# Side-chain requirements for a minibinder against a Thomasclavelia DUF3284 protein

A site built largely from β-strands poses a double chemical problem: its exposed backbone needs hydrogen-bond partners, while the side chains alongside need a surface of matching shape and polarity. The target here, a DUF3284 domain-containing protein from Thomasclavelia, presents such a site, bordered by loops and a helical segment.

The target sequence, possibly a single domain of the protein, is: MKKIESIGREVELKATDFEIGKLSDKFGLMAFNKFEQRTYGKGTPSEYTCFLLTVTSVELKDNIEIRLTYNTENKVMLEKLGMFDAVDFENCLISHRANAVGTFATIIQTIFANKMTVLNKNALQMAVGANHQQPQPNK

The starting minibinder, of 76 residues, is: LPGVKVFELDVDENIRFVQVVAKNNPELREEAKERLREVVRENDEEGYELVELQSYVIKRKPGGLFVYQATFRRKQ

This is the structural model for those sequences.
């Protein structure tokens, strides 16, 4: 069993964040950039596949990487996404993994999410009628 | 048990991540170890085996957090 000490960065994610119910509560509006299918730990018993997403947090003016659960529902949704669509993520787990670099250990925080939702097609159109894709409840 | 929290996520159909988190003091670290043993047994009964385990301390004043990061793989 490996013992590792580390120092997390307080400014990005809180060192005490282990789950986030809705990622937008932390990062505000997020615009989709790109995704790819990635496999990690290839050749080991802990090998897994996920969708690696890059989104831009408008408030932070910075990109965020999210590892979204590999399943059919998420794949179908991702294939329909356009660049800059507004997205959110639910049931996020913040993984804290220690990496040894020379004589130091650092903590790398990785965001895993089970579910992605599409809030608006093309976040840049939110201020004009394009954001009213759901204004008629009629019920 | 109070003072120990468990977070988990299925990352694909074969792999589950679990984190067991407690305040970093000797008593709660022992509770976290016992909780981890329970998590391992529960996952074994669900057909998952432990394939990777790390433990570490996340410092935050005062005292910080102790964490187990466990990876489970579906058997076969």
């Amino acid at each position: 069993m490996k013992k590792i000490e580390s120092i997390g960065r307080e400014v990005e994610l809180k060192a005490t964040d282990f789950e986030i119910g809705k990622l937008s509560d932390k990062f505000g509006l997020m615009a989709f950039n790109k995704f790819e299918q990635r496999t990690y730990g290839k050749g080991t018993p802990s090998e897994y596949t996920c969708f690696l997403l890059t989104v831009t947090s408008v408030e932070l003016k910075d990109n965020i990487e999210i590892r979204l659960t590999y399943n059919t529902e998420n794949k179908v949704m991702l294939e329909k996404l356009g660049m800059f669509d507004a997205v959110d993520f639910e049931n996020c787990l913040i993984s804290h993994r220690a990496n040894a670099v020379g004589t130091f250990a650092t903590i790398i925080q990785t965001i895993f999410a089970n579910k992605m939702t599409v809030l608006n097609k093309n976040a840049l159109q939110m201020a004009v009628g394009a954001n009213h894709q759901q204004p008629q409840p009629n019920k | 048990l109070p003072g120990v929290k468990v977070f988990e996520l299925d990352v694909d159909e074969n792999i589950r991540f679990v984190q067991v988190v407690a305040k970093n003091n000797p008593e709660l670290r022992e509770e976290a170890k016992e909780r981890l043993r329970e998590v391992v047994r529960e996952n074994d009964e669900e057909g998952y085996e432990l394939v990777e385990l790390q433990s570490y301390v996340i410092k935050r004043k005062p005292g910080g957090l102790f964490v187990y990061q466990a990876t489970f793989r579906r058997k076969q």

Initially, the binder's first strand runs beside target T69 and Y70, its second meets target Y48, F112 and I94, and its third and fourth reach target F18 and S46. Each mutant is made from the current lead, the best design up to that point, and compared with it. All structures and binding effects described here come from computation rather than experiment.

## L9D+D10E

This mutant scores far below the starting design. Binder L9 originally lies against target L93, F112, A113 and N114, while D10 hydrogen bonds through its backbone to target T69 and N114. The mutant cannot be placed reliably on the target. Burying a carboxylate among nonpolar groups is a likely cause, although D10E may contribute.

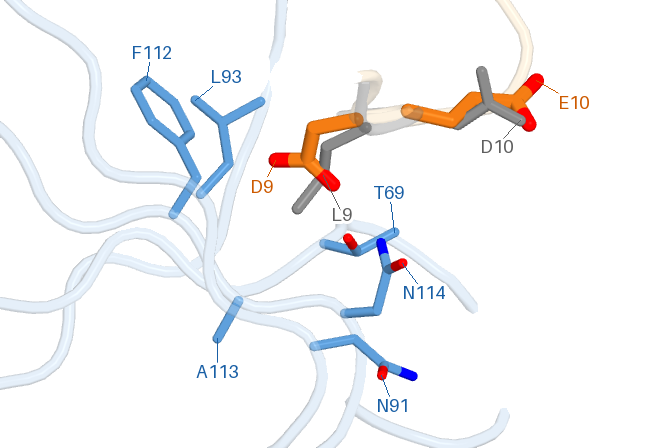
L9D+D10E overlaid on the earlier pose near target T69, L93, F112 and N114, with old side chains gray, new ones orange and target residues blue. Throughout, dashed lines are the polar contacts of just the one model drawn; the text follows the consensus of the predictions, so the two can differ.

## L65R

L65R is predicted to strengthen binding and becomes the current lead. The leucine, on the binder's fourth strand, touches target T16 and F18; arginine keeps only F18. Elsewhere, binder D12 gains target Y70, Q19 trades target F18 and H96 for L93, and E52 loses its salt bridge to target R97. Arginine may cover the ring while keeping its charge solvated, but these mixed changes do not clearly explain the gain.

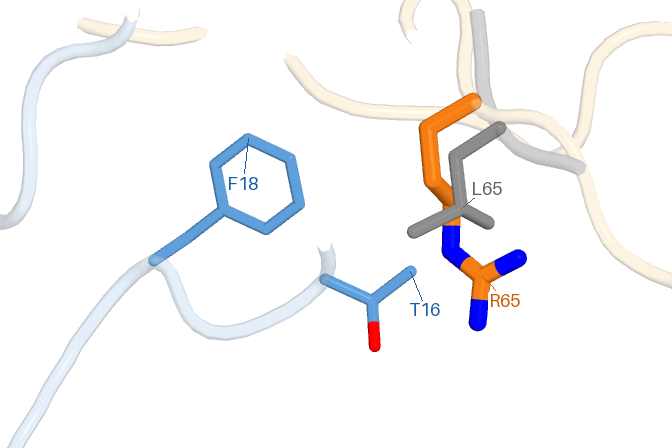
L65R beside target T16 and F18.

## E8S+F17Y

Together, these replacements are expected to hurt, and neither is kept. Binder position 8 only grazes target L93 before and after, and Y17 rests on target Y48 and F112 as phenylalanine does. The added hydroxyl may be costly to bury, though the unchanged contacts identify no cause.

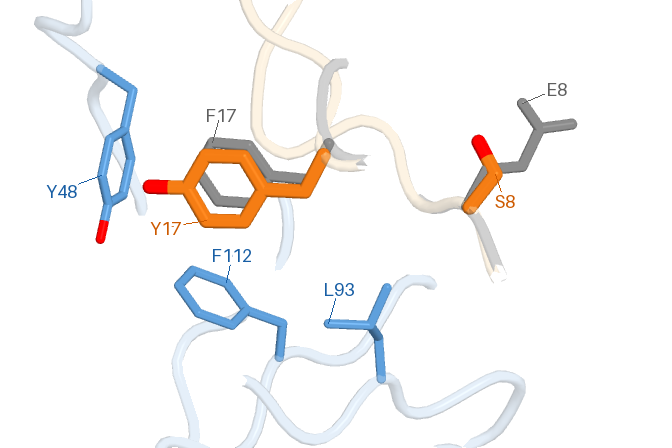
E8S+F17Y with target Y48, L93 and F112.

## D12W+E13P+V51T

This combination is predicted to be strongly deleterious. In the current lead, binder D12 touches target Y48 and Y70 and hydrogen bonds to the T49 backbone. Binder E13 skims target Y70, and V51 meets target P45 and S46. No dependable pose emerges for the mutant. Tryptophan may crowd the aspartate's site, proline may distort the loop, or threonine may add unwelcome polarity.

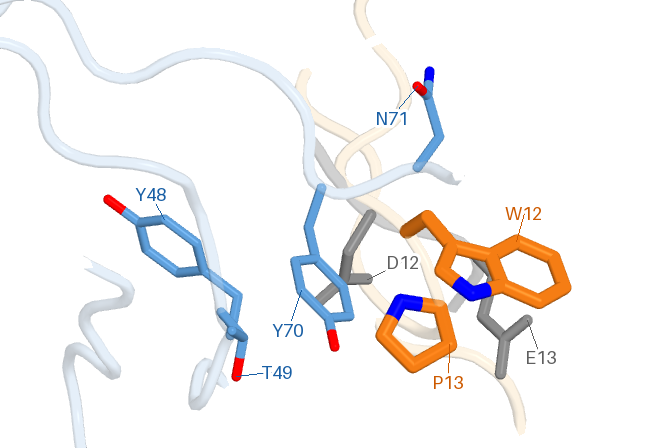
D12W+E13P near target Y48, T49, Y70 and N71.

## F7K+E31K

The pair is predicted to be beneficial, and both replacements join L65R in the current lead. Binder F7 lies against target F18 and E19, whereas K7 touches target L93 and hydrogen bonds to the C92 backbone. Binder K5 also gains a salt bridge to target E19, and Y56 a hydrogen bond to target H96. Position 31, in the binder's helix, makes no lasting contact, so F7K is the likelier contributor, although it is not tested alone.

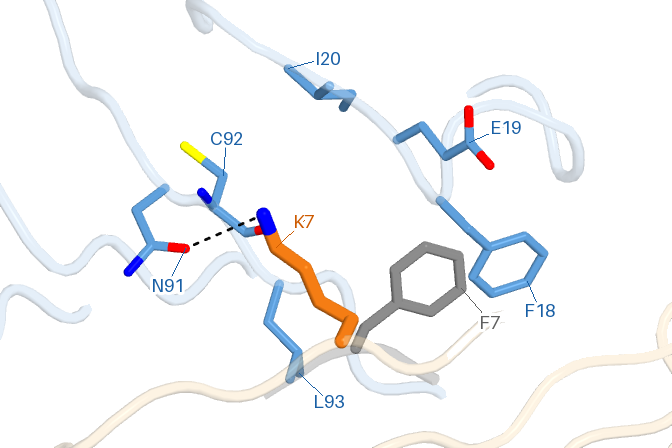
F7K among target F18, E19, C92 and L93.

## L9Y

On its own, L9Y is predicted to weaken binding severely. The leucine's contacts with target L93, F112, A113 and N114 give way to a complex with no well-defined arrangement. Tyrosine is both longer and more polar, and its hydroxyl may find neither room nor a partner in this pocket.

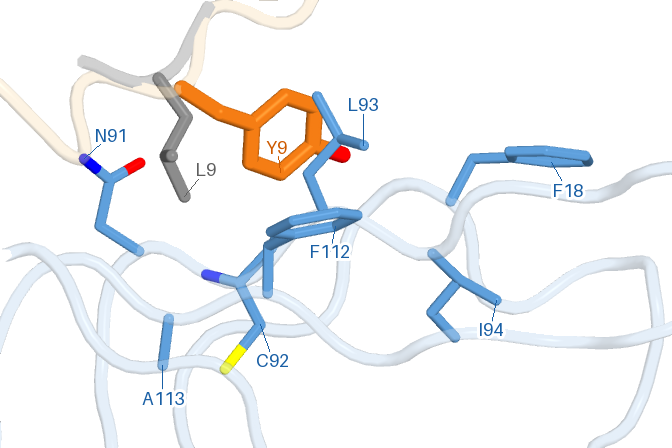
L9Y superimposed on the earlier pose, near target C92, L93, I94 and F112.

## L9F+I58V

This mutant scores about level with the current lead and is not adopted. Binder F9 retains target L93, F112, A113 and N114, while V58, on the third strand, keeps target H96 and exchanges F18 for A15. Binder F17 and V51 pick up target L93 and S46, respectively. A ring apparently fits at position 9, which points to the hydroxyl as tyrosine's liability, unless I58V is compensating here.

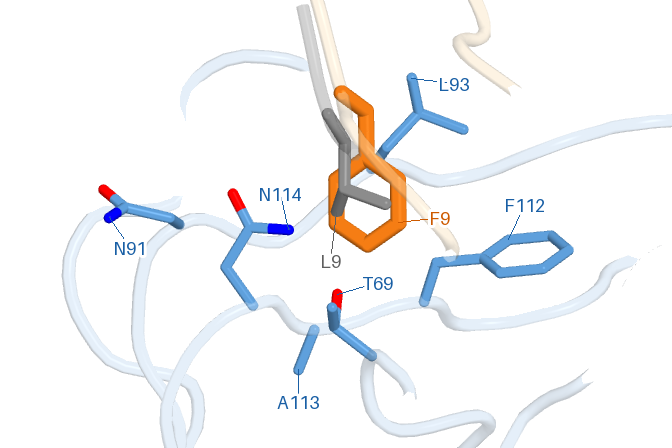
L9F against target L93, F112, A113 and N114.

## Q19L+R60K

These replacements are predicted to be neutral, so the current lead stands. Binder L19 still touches target L93 but cannot make glutamine's hydrogen bond to the I94 backbone. In a binder loop, K60 keeps target A15 without arginine's close approach to the like-charged target K14. New links, from binder K59 to target E12 and from binder Q69 to the target H96 backbone, may offset the lost bond.

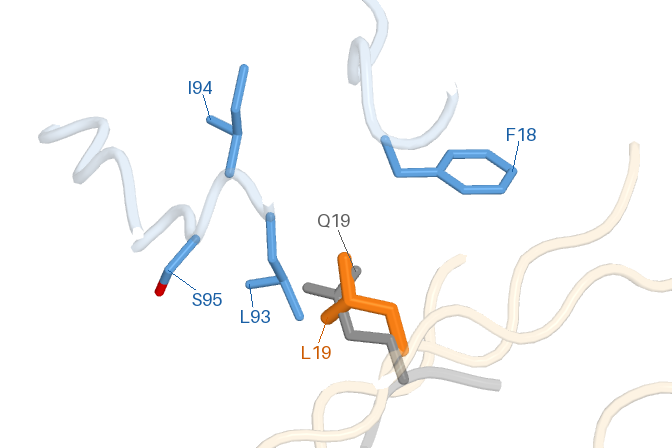
Q19L beside target F18, L93, I94 and S95.

## E8Q

E8Q is predicted to be harmless but brings no advantage, and it is not retained. Either side chain merely brushes target N91, suggesting that this first-strand charge matters little. Binder L36, L53 and Y56 gain contacts with target I4, I7 and L13, respectively, without evident benefit.

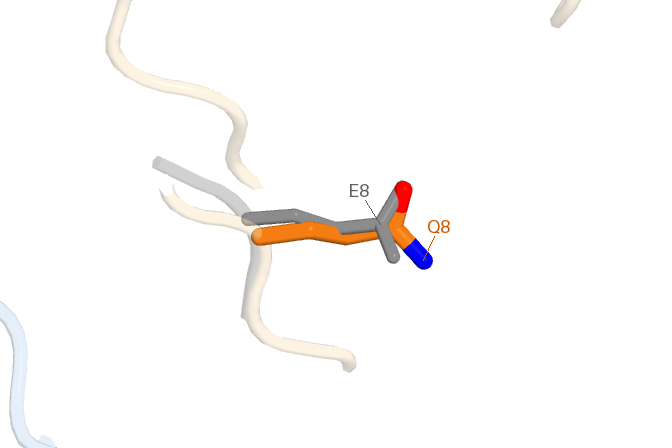
E8Q, with no target residue near enough to be drawn.

## D10Q+I15W

The double mutant scores far below the current lead. Binder D10 ordinarily bonds through its backbone to target T69, and I15, on the second strand, sits against target S46 and Y48. The mutant has no trustworthy placement. Because glutamine could supply the same backbone bond, tryptophan's bulk is a plausible cause, though both mutants that alter D10 fare badly.

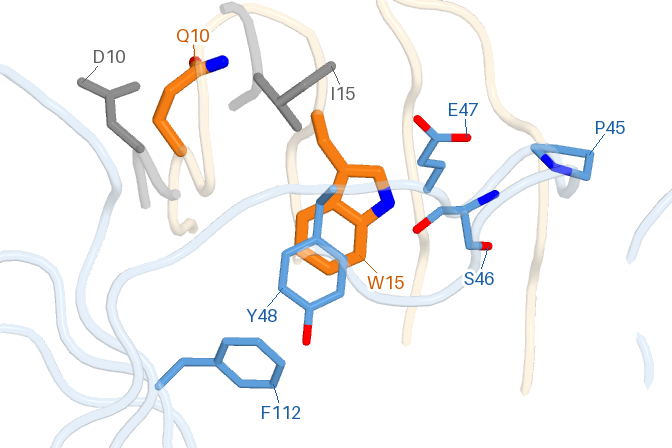
D10Q+I15W near target P45, S46, Y48 and F112.

## K7R+Y56R

Introducing these arginines is expected to hurt greatly. In the current lead, binder K7 engages the target C92 backbone and L93, while Y56 both touches and hydrogen bonds to target H96. The mutant's binding mode is unresolved. A guanidinium may fit poorly at position 7, or a cation at 56 may be unfavorable near target H96 and R97; the effects cannot be separated.

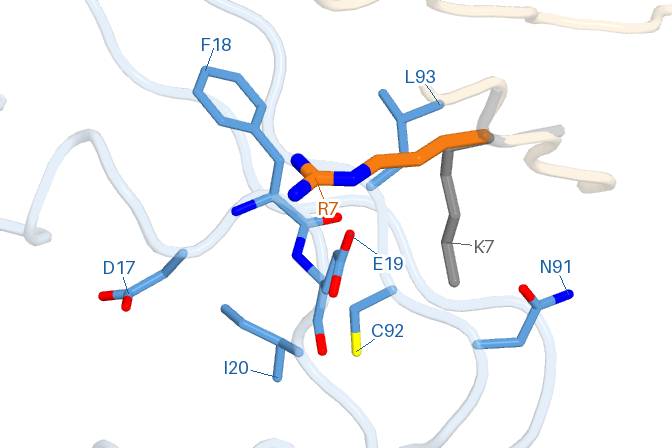
K7R laid over the earlier pose, with target F18, E19, C92 and L93.

## K7N+F17L+R65F

The net effect is predicted to be neutral, and the current lead is unchanged. Binder N7 loses the hydrogen bond to target C92, and L17 keeps target F112 but no longer reaches Y48. Conversely, binder F65 settles on target F18, which arginine by now only grazes, and V51 gains target S46. Gains and losses may cancel.

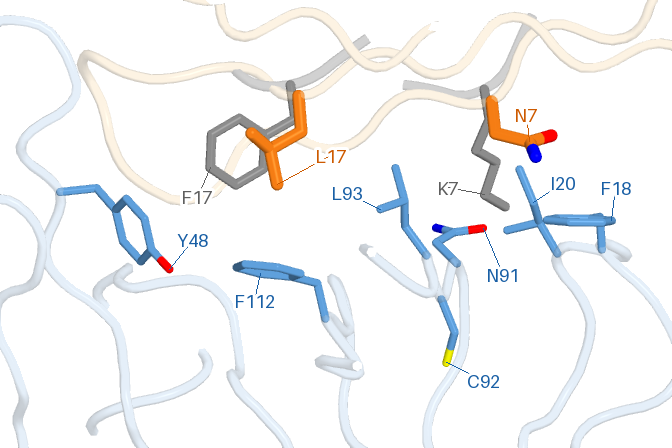
K7N+F17L with target F18, Y48, C92, L93 and F112.

## F17L+Y56K+R73E

This set is predicted to be harmful. Binder L17 again gives up target Y48. Binder K56 bonds to the target H96 backbone but loses tyrosine's packing there, while position 73 stays marginal beside target P45. Since F17L also occurs in a neutral mutant, suspicion falls on the lost tyrosine or the charge reversal, although F17L may simply lack compensation here.

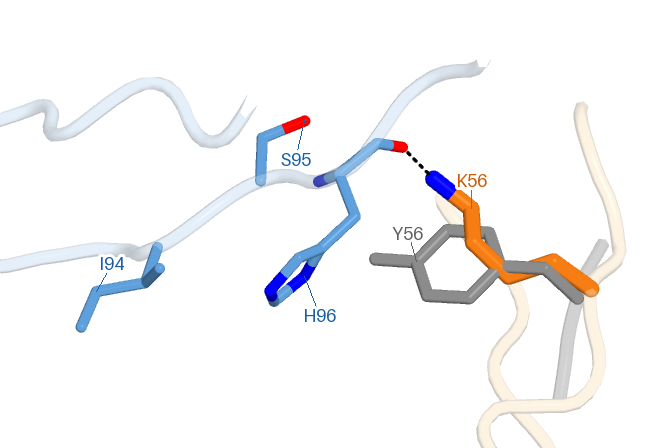
Y56K beside target I94, S95 and H96.

## D12Q

D12Q alone is predicted to be highly deleterious. Binder D12 fits against target Y48 and Y70 and hydrogen bonds to the T49 backbone; with glutamine, no convincing pose remains. A short carboxylate is well suited to accepting a bond from a backbone NH, and the longer, neutral amide probably cannot reproduce that arrangement.

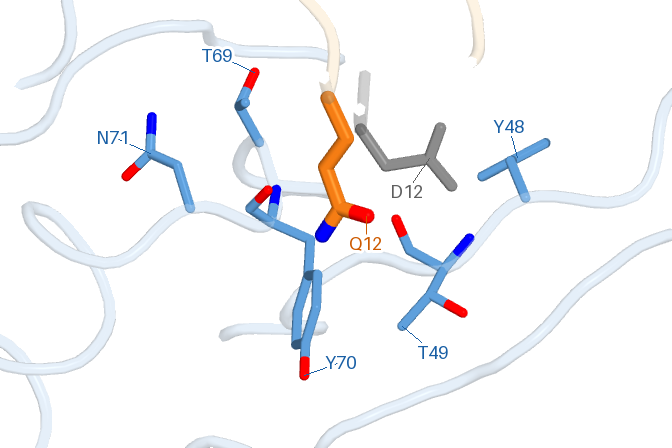
D12Q placed on the earlier pose, near target Y48, T49 and Y70.

## V11I+Q54E+Q69N

This mutant scores above the current lead, and all three replacements are carried forward. Binder I11 preserves the backbone pairing with target Y70 and the contact with Y48, while trading F112 for C50. Binder E54 turns a glancing approach into a salt bridge with target R97, N69 keeps glutamine's hydrogen bond to target S95, and Q19 regains target F18. Better filling and charge pairing are both plausible, but neither is isolated.

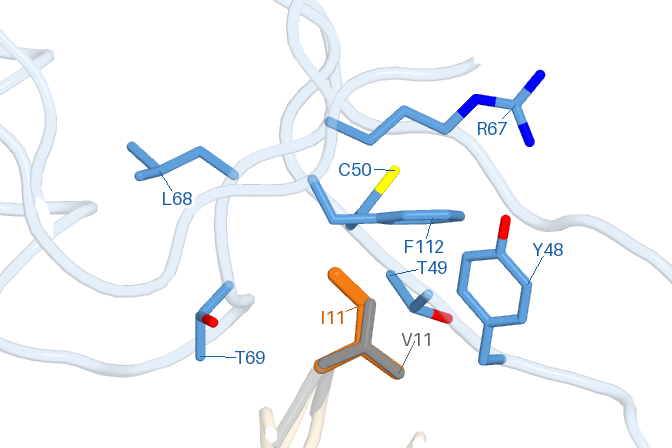
V11I among target Y48, C50, L68 and F112.

## L9S

Serine at position 9 is predicted to weaken binding sharply. It keeps target L93 and hydrogen bonds to N114, but gives up leucine's packing against F112, A113 and N114. Binder D10 also gains a backbone bond to target N114. The added polar contacts apparently cannot repay the loss of buried nonpolar surface.

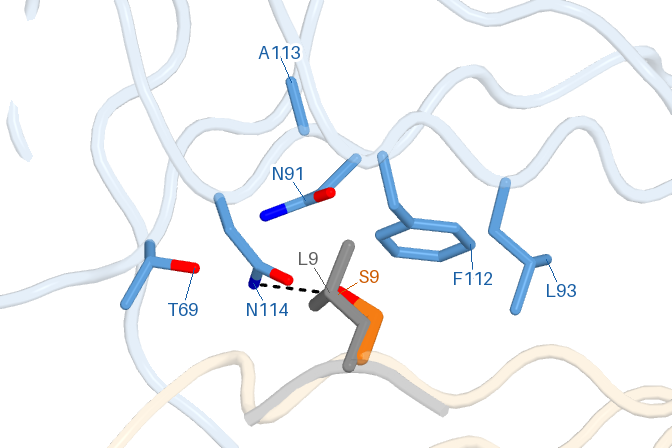
L9S with target L93, F112, A113 and N114.

## I11P+D12S

The pair is predicted to be very harmful. The binder shifts: P11 meets target A98 in place of Y48, C50 and Y70, and S12 has no persistent partner. Binder K7 loses target C92, and I58 loses target L13 and H96. Proline lacks a backbone NH and probably disrupts strand pairing, although removing D12 could be damaging enough by itself.

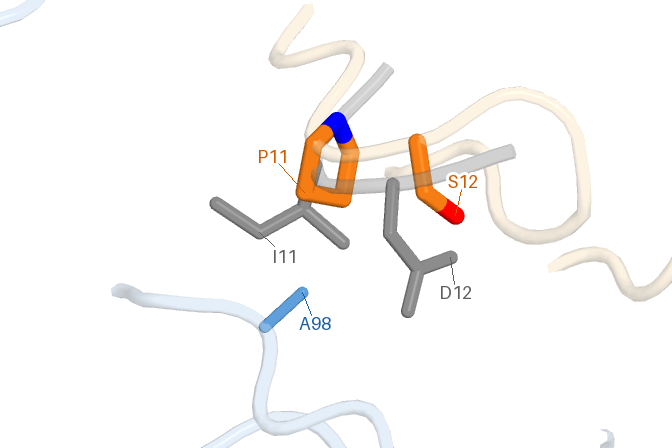
I11P+D12S near target A98, with the old binder overlaid on the new pose.

## K5I+I11L+K59H

This mutant scores below the current lead. Binder I5 still touches target E19 but forfeits the salt bridge, and H59 loses lysine's bridge to target E5, barely reaching K3. Binder L11 keeps target Y48 and Y70 but swaps C50 for F112, while F17 leaves target Y48 for L93 and S95. Lost charge pairs and altered packing could each account for the decline.

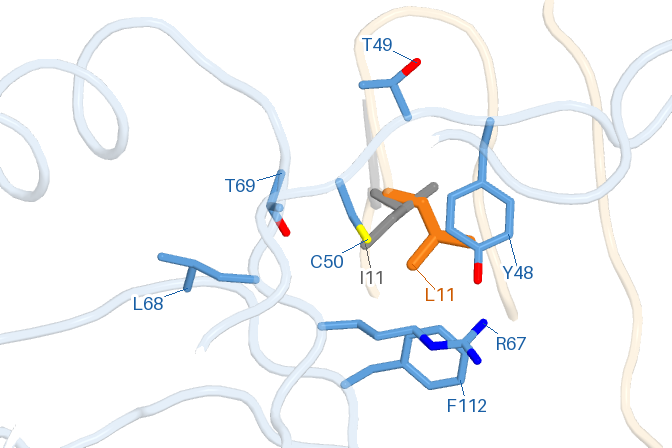
I11L among target Y48, C50, L68 and F112.

## L65R+F7K+E31K+V11I+Q54E+Q69N

The best design carries these six replacements, scores far above the start and has a confidently predicted interface.

Its sequence is: LPGVKVKELDIDENIRFVQVVAKNNPELREKAKERLREVVRENDEEGYELVELESYVIKRKPGGRFVYNATFRRKQ

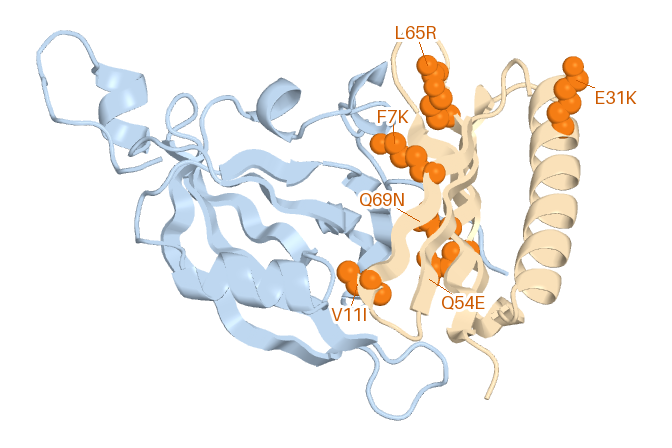
The final complex, with the target pale blue, the binder pale orange and side chains that differ from the start as orange spheres.

The predictions favor, above all, a closely fitted first strand. Binder position 9 needs a hydrophobic side chain against target L93 and F112: leucine serves, phenylalanine appears tolerated, and serine or tyrosine is heavily penalized. Position 11 pairs its backbone with target Y70, with β-branched isoleucine reaching Y48 and C50 in the best design. Position 12 favors aspartate at the target T49 backbone.

Around this core, the evidence comes mostly from combined replacements and is less certain. The favored design places binder I15 and F17 against target Y48, and binder Y56 against target H96. Binder K7, Q19 and N69 supply hydrogen bonds, while K5, E54 and K59 complement the charges of target E19, R97 and E5. Beside target F18, binder position 65 favors arginine over leucine.

The clearest things to avoid are polar groups at binder position 9 and the loss of D12. Proline at 11, tryptophan at 15 and a cation at 56 are also suspect, though each appears only alongside other replacements. Extra hydrogen bonds are not expected to help when they come at the cost of the hydrophobic packing around target F112.